A nanobody against a Piscirickettsia ATP-dependent zinc protease family protein

The starting design was a 112-residue nanobody that sat with its CDR2 along a strand of the target, an ATP-dependent zinc protease family protein from Piscirickettsia.

Target sequence: MKQRTTKNVIITSLLIMLPLLNSANSIIGAVEHTKIPFIDESIRTRIDSGAKIGAISGFDLDIFNKSGKDYISFTFESPKGHIRHRFTLPIARYIHIKERRTQGSEQNKLAKRPVIVLPVCVGHTVKKVELSILDRRNFMYPILLGRDAIIKFNRLIDPAQRFITKPTCQESELTQ

Starting nanobody: EVQLVESGGGLVQAGGSLRLSCVASGITVETSLLAWYRQPPGNERDWVATILGEIESYADSVKGRFTVSRDNAKNTLYLQMNSLEPEDTATYYCWDKKNKIWGQGTLVTVSS

Computed backbone of the complex, before any changes:
């Protein structure tokens, strides 16, 4: 009874579910180039983990209601060509801003700030991200991506790196 | 087999209004990136306005005067032009970004 020469060579076929290795391409720097719809230039963009909601540079803001829905128009000036684009799109929501750094005027005219949704290309990935609108023409970075956007891109930030990605999204991806 | 057919051009006095139409076939206007361009006499085509979903973008020269819109039931793109100036005189073209297709154009002449 019993003992066969059973080499139970249990070749456990190690079903190797190797996790997909994250490459260096999953890392972004403290600043990157991005693309947004309609703008032919790459946009220098600050990756700002200190802010929940990012921002896009805009001026001449006009908020209006159309068919019971709030819309905003603003002008974006491209950073190299200085081409002005007048954007009009729905307001997704409002946020309340209470910063002590507000200059001099005790009257805060923008106690609530409109938030829009734009497709943004980082590397080869497009995500729809929420942005507030601020006049940033005097700043180096027309776009800031905040924590909510950074989470959507699922990238790791290396603060020692700058401009290590290139926005290579197809135009059709920006239009979805 | 994509075709774009513009219409609605004509002669109008300065300060007047005009609405251009671009009837599409072979694409769905609701889901397409569509634009208006214009070509002034003796000049190159200039971008006027673009629409993508709920996002509109306008050239600075037409902001506040021109409005792009759609009628999805008629598969038609519109350009409403108000406060027309002689500098708006051009042939206006509808353009489909994805297929790189132009319409034949419609001439708008604004007299003073």
């Amino acid at each position: 009874m019993k003992q066969r020469t059973t080499k139970n060579v249990i070749i456990t076929s190690l079903l190797i579910m190797l996790p997909l290795l994250n490459s260096a391409n999953s890392i972004i720097g403290a600043v990157e180039h991005t693309k947004i719809p309609f703008i032919d230039e790459s946009i220098r963009t600050r990756i700002d983990s200190g802010a929940k909601i990012g921002a896009i540079s805009g001026f001449d803001l006009d908020i209006f209601n159309k068919s019971g829905k709030d819309y905003i128009s603003f002008t974006f000036e491209s950073p190299k060509g200085h081409i002005r684009h007048r954007f009009t799109l729905p307001i997704a929501r409002y946020i309340h801003i209470k910063e002590r750094r507000t200059q001099g005027s005790e009257q805060n005219k923008l106690a609530k700030r409109p938030v829009i949704v734009l497709p943004v290309c980082v590397g080869h990935t497009v995500k729809k991200v929420e942005l507030s609108i601020l006049d940033r023409r005097n700043f180096m970075y027309p776009i800031l991506l905040g924590r909510d956007a950074i989470i959507k891109f699922n990238r790791l930030i290396d603060p020692a790196q700058r401009f290590i990605t290139k926005p290579t999204c197809q135009e059709s991806e920006l239009t979805q | 087999e994509v075709q774009l057919v513009e219409s609605g051009g004509g002669l109008v006095q300065a300060g007047g209004s005009l609405r251009l139409s671009c009837v599409a076939s072979g694409i769905t206007v609701e889901t397409s990136l569509l634009a208006w361009y214009r070509q002034p006499p003796g000049n190159e085509r200039d971008w006027v306005a673009t629409i993508l979903g709920e996002i509109e973008s306008y050239a600075d020269s037409v902001k506040g005067r021109f409005t792009v819109s759609r009628d999805n039931a008629k598969n038609t793109l519109y350009l409403q032009m108000n406060s027309l100036e002689p500098e708006d005189t051009a042939t206006y073209y509808c353009w489909d970004k994805k297929n790189k297709i132009w319409g034949q154009g419609t001439l708008v002449t604004v007299s003073s």

Numbering is sequential along each chain and follows no antibody scheme. Every structure and binding change here was computed, and none was measured.

Binder E56 and Y58 made backbone-to-backbone hydrogen bonds with target T88 and R86, respectively. Binder L33, T50, L52, I55 and S57 gathered around F38, an aromatic residue in a target loop. I55 also touched target F87 and L89, while L33 and L52 reached target T175. Binder E54 formed a salt bridge with target K69 and lay against P90, and K97 in CDR3 rested on target E171. From the framework, W47 met target H85, D60 met target R84, and K63 paired with the target's own D60 while lying close to its positively charged R86.

Each candidate was made from, and compared with, the best design so far, called the template.

1. For this binder, L52->N was predicted to hinder binding severely. Leucine had rested against target F38 and T175, whereas the asparagine mutant could not be placed reliably. A small amide may offer too little packing surface for this spot. The starting design remained the template.

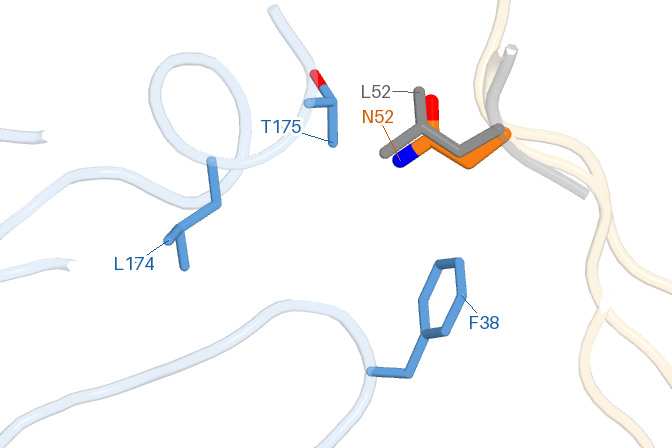
Binder L52->N laid onto the earlier pose near target F38, L174 and T175, with the old side chain gray, the new one orange and target residues blue. Throughout, dashed lines are the polar contacts of just the one model drawn; the discussion ignores those that don't recur across predictions.

2. The I55->D mutant looked like a large step backward in the predictions and was dropped. Isoleucine had nestled among target F38, F87 and L89, and no convincing complex emerged with aspartate. The likely cost was stripping water from a carboxylate among hydrophobic side chains that could not compensate for its charge.

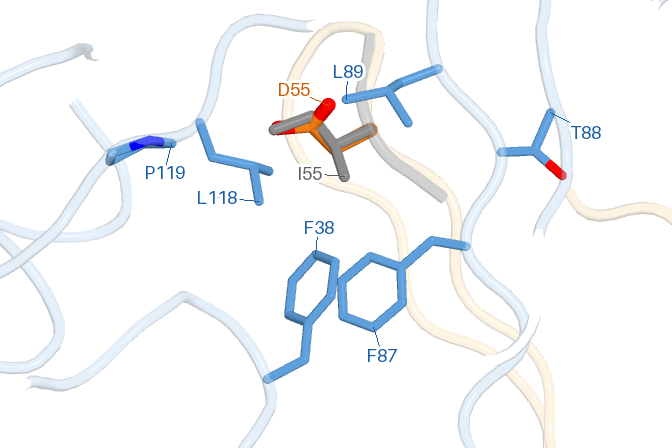
Binder I55->D overlaid on the earlier pose, with target F38, F87, L89 and L118.

3. T50->I + Y58->W in the binder was expected to raise affinity for the target. Isoleucine kept threonine's contact with target F38 but presented a wholly nonpolar side chain to the ring. Tryptophan preserved the backbone hydrogen bond with target R86 and added packing against that residue, as a broad indole often does with arginine. Binder E54 also gained a hydrogen bond to target Y71. Either mutation could have been responsible, and both entered the template.

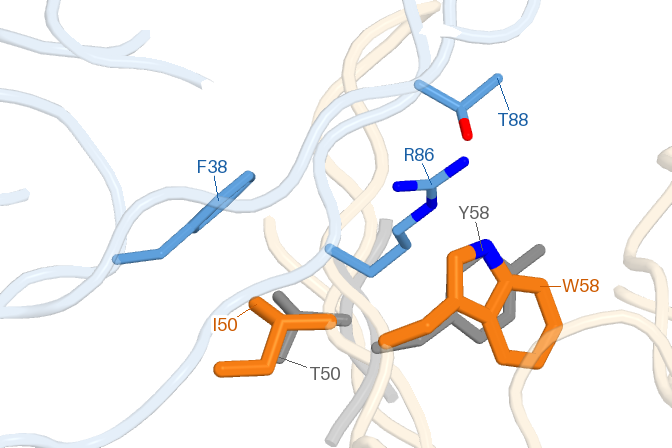
Binder T50->I + Y58->W, with target F38, R86 and T88.

4. In this binder, E56->L + W58->Y reduced predicted binding. E56 and W58 had each combined a backbone hydrogen bond with packing, on target T88 and R86 respectively, and the mutant's placement was uncertain. Tyrosine had been compatible with the starting pose, which casts some suspicion on leucine, but losing the indole may also have mattered. Neither mutation was kept.

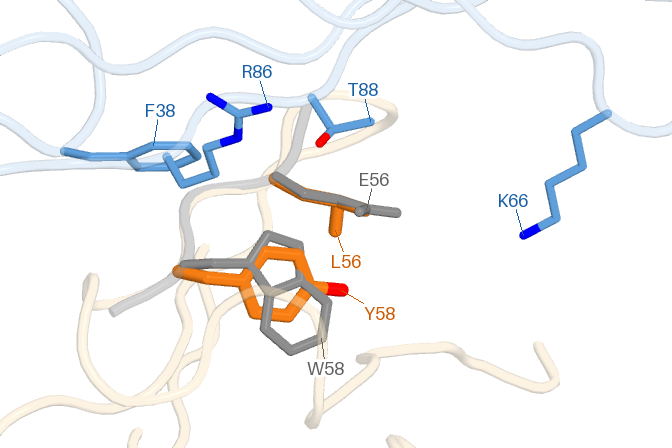
Binder E56->L + W58->Y, with target F38, K66, R86 and T88.

5. L52->V + I55->W hindered binding badly in the model, and the template stood. The original pair had covered target F38, L89 and T175, but the mutant had no dependable pose. Valine may have been too short, or tryptophan too bulky, and this candidate could not separate the two effects.

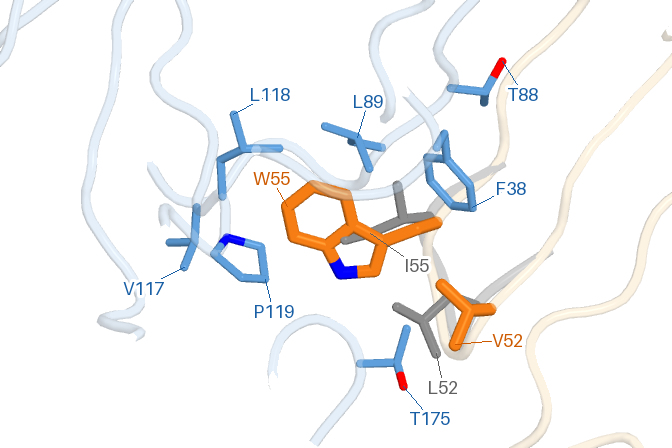
Binder L52->V + I55->W, with target F38, L89, L118 and T175.

6. Honestly, the I55->V mutant looked like a step backward in predicted binding. Isoleucine had touched target F38 and L89, and with one carbon fewer the binder no longer docked convincingly. Hydrophobic character alone was apparently insufficient, with reach mattering too. I55 stayed.

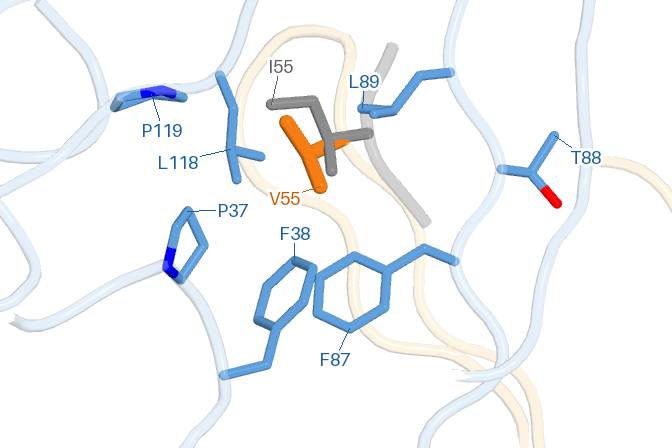
Binder I55->V, with target F38, F87, L89 and L118.

7. I51->L in the binder was expected to leave affinity about the same. Both isomers only grazed target F38, so moving the side chain's branch point probably changed little that the target could feel. The template kept I51.

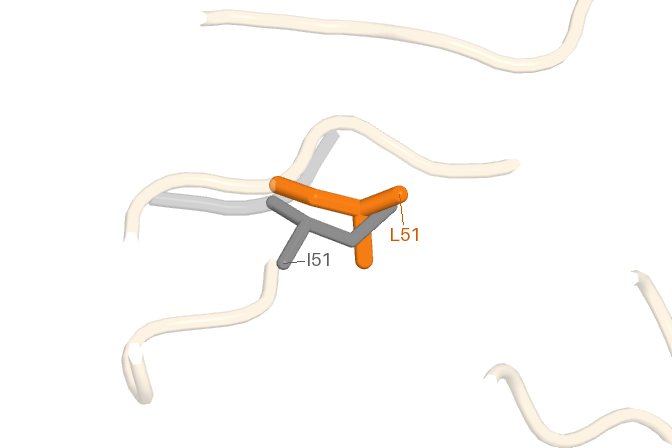
Binder I51->L, with no target residue close enough to be drawn.

8. In this binder, E56->D sharply reduced computed binding and was discarded. Glutamate had lain against target T88 while their backbones hydrogen bonded, and the aspartate complex was too uncertain to read. Since the charge was unchanged, the shorter reach or aspartate's poorer fit to extended backbone geometry may have been responsible.

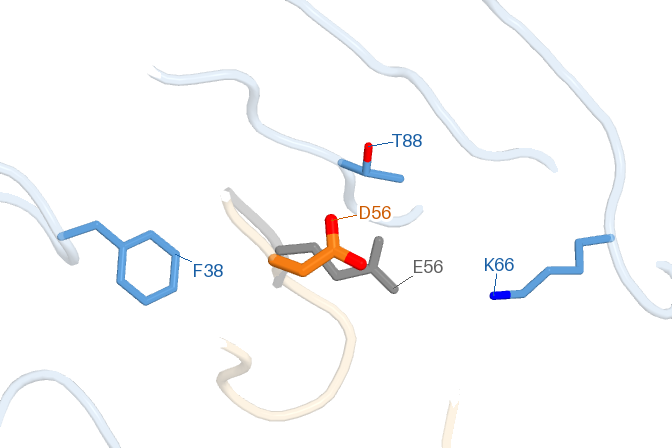
Binder E56->D, with target F38, K66 and T88.

9. For this binder, E56->R + S57->T was predicted to hinder binding greatly. In the template, E56 paired with target T88, while S57 touched target F38 and hydrogen bonded to H85. No trustworthy arrangement replaced these contacts. Reversing the charge near target K66 was a plausible liability, although threonine's share was unknown. The template was unchanged.

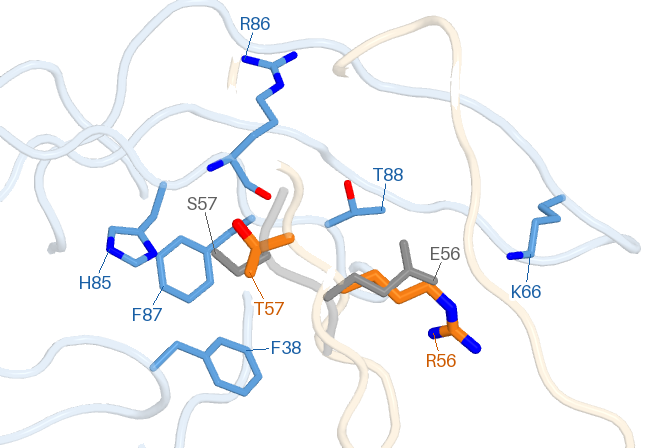
Binder E56->R + S57->T laid onto the earlier pose, with target F38, K66, H85 and T88.

10. The L33->R mutant looked like a step backward in the model. This CDR1 leucine had contacted target F38 and E171, and arginine kept both contacts while adding a salt bridge to E171. The contacts therefore did not explain the loss, though partly burying a charge beside F38 might have cost more than the bridge returned. L33 was retained.

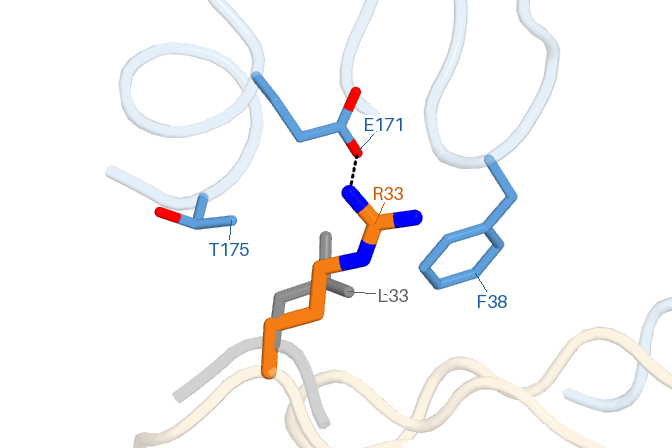
Binder L33->R, with target F38, E171 and T175.

11. S57->W in the binder was expected to lower affinity, and it was not carried forward. Serine had fitted against target F38 with a hydrogen bond to H85, whereas tryptophan left the binding mode unresolved. There was probably too little room for an indole so close to the paired backbones.

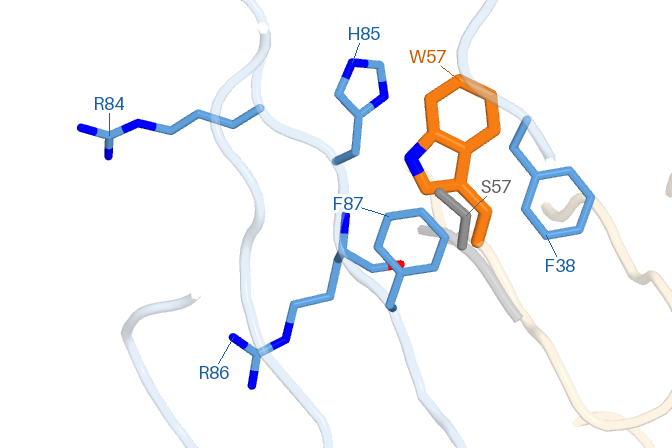
Binder S57->W, with target F38, H85, R86 and F87.

12. In this binder, S57->V boosted predicted binding. Valine gave up serine's hydrogen bond to target H85, but packed against H85 and F87 as well as F38. This suggested that the three target rings were better served by a compact hydrophobic group than by a hydroxyl. V57 joined the template.

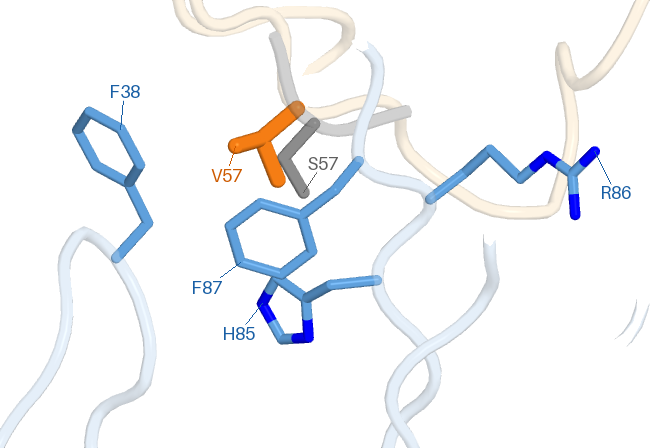
Binder S57->V, with target F38, H85, R86 and F87.

13. E56->W strongly hindered modelled binding. In the updated template, E56 made a salt bridge with target K66 alongside its backbone hydrogen bond to T88. Tryptophan could not supply that charge pairing, which may be partly why no clear pose emerged. Glutamate stayed.

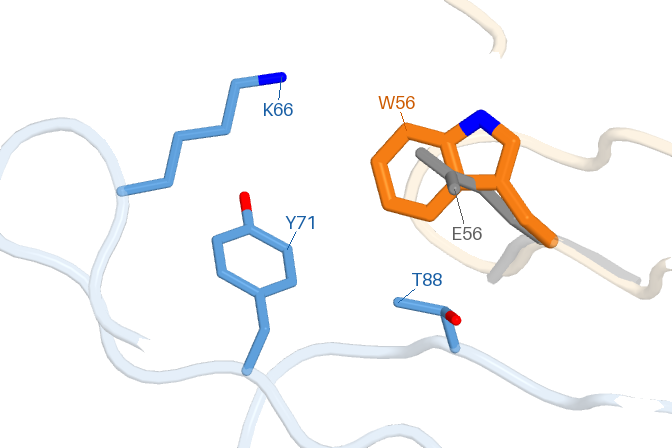
Binder E56->W, with target K66, Y71 and T88.

14. Honestly, the V57->P mutant looked like a major step backward in the predictions. Valine had sat among target F38, H85 and F87, and the proline mutant could not be positioned with confidence. Proline's ring restricts the backbone and probably distorted the stretch that paired with target R86 and T88. The template kept valine.

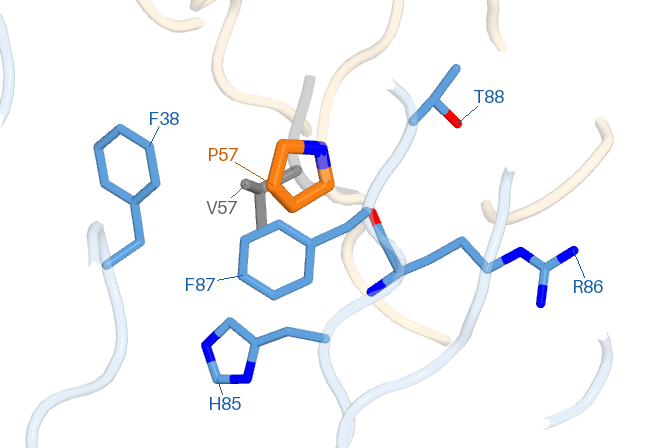
Binder V57->P overlaid on the earlier pose, with target F38, H85, R86, F87 and T88.

15. E54->H + W58->R in the binder was expected to lower affinity substantially. E54 had engaged target K69, Y71 and P90 through a salt bridge, a hydrogen bond and packing, while W58 lay along target R86. The mutant gave no reliable complex. Losing the carboxylate and bringing two arginines together were both plausible penalties, but neither was tested alone. Both mutations were dropped.

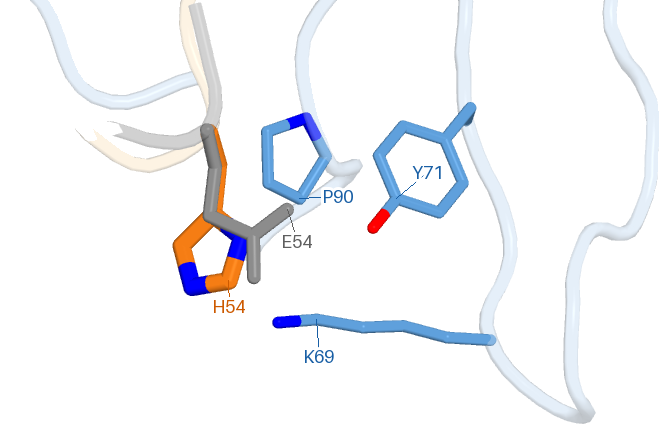
Binder E54->H laid onto the earlier pose, with target K69, Y71 and P90.

16. In this binder, L52->H + K97->R greatly boosted predicted binding. Leucine had touched target P37, F38 and T175. Histidine gave up the first two, but kept packing against T175 and hydrogen bonded to its backbone. Arginine retained lysine's contact with target E171 and added a salt bridge. Both thus made polar interactions with this helical part of the target, and the histidine ring may have offered a fit that asparagine could not. The credit could not be divided, and both entered the template.

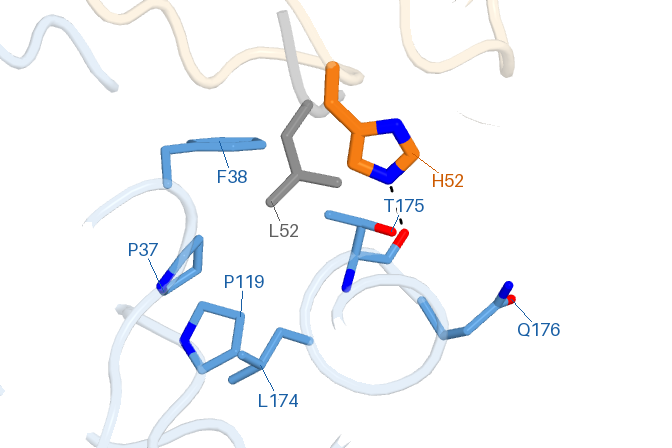
Binder L52->H, with target P37, F38, L174, T175 and Q176.

17. For this binder, I55->M was predicted to help binding. In this template, isoleucine packed only against target L89, whereas methionine reached both L89 and F38. Its longer, flexible chain seemed able to span the hydrophobic patch without the bulk of a ring. Binder W58 lost its packing against target R86, but the candidate still became the template.

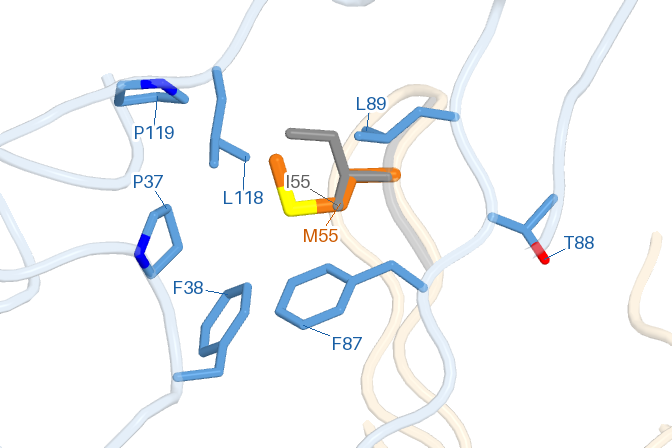
Binder I55->M, with target F38, F87, L89 and L118.

18. The E56->P mutant looked like a large step backward in computed binding and was set aside. Glutamate had paired with target K66 and met T88 through both packing and a backbone hydrogen bond. With proline, the pose was uncertain. Lacking both the charge and a backbone NH, proline probably undermined the salt bridge and the strand pairing together.

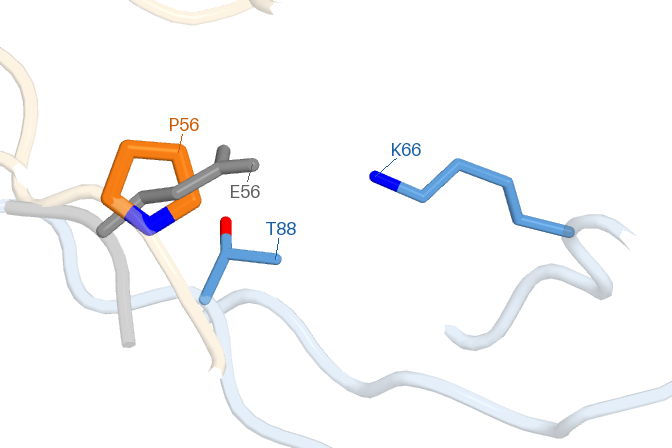
Binder E56->P overlaid on the earlier pose, with target K66 and T88.

The best design overall was candidate 17, carrying T50->I + L52->H + I55->M + S57->V + Y58->W + K97->R. It was predicted to bind far better than the starting nanobody, and its interface was modelled with confidence.

Final nanobody: EVQLVESGGGLVQAGGSLRLSCVASGITVETSLLAWYRQPPGNERDWVAIIHGEMEVWADSVKGRFTVSRDNAKNTLYLQMNSLEPEDTATYYCWDRKNKIWGQGTLVTVSS

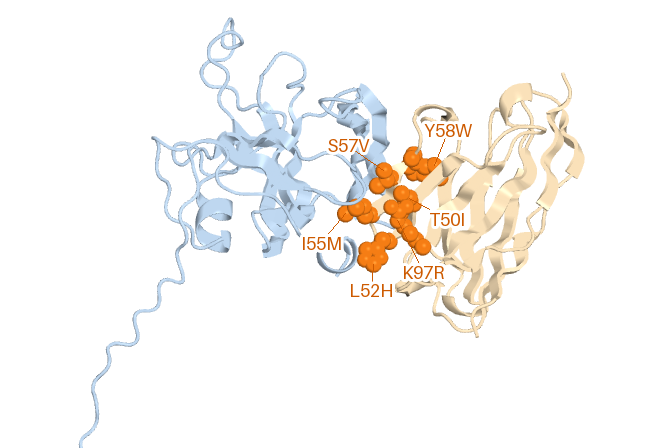
The whole final complex, with the target pale blue, the binder pale orange and side chains that differ from the start as orange spheres.

For this target, the predictions favored a CDR2 that paired its backbone with target T88 and R86 through binder positions 56 and 58, while surrounding target F38 with moderately sized hydrophobic side chains. Binder L33, I50, M55 and V57 supplied those side chains. The clearest single gains came from a compact valine at 57, against target H85 and F87, and a flexible methionine at 55, spanning target F38 and L89. Isoleucine at 50 and tryptophan at 58 were supported only as a pair.

Around that core, the predictions favored matched polar partners: binder E54 for target K69 and Y71, binder E56 for target K66 and, tested only together, binder H52 for the target T175 backbone and binder R97 for target E171. Every candidate that replaced E56 fared worse, even the one with aspartate. The other binder choices to avoid were proline or tryptophan at 57, aspartate or the shorter valine at 55, asparagine at 52, and arginine at 33, where an added salt bridge still came with weaker predicted binding.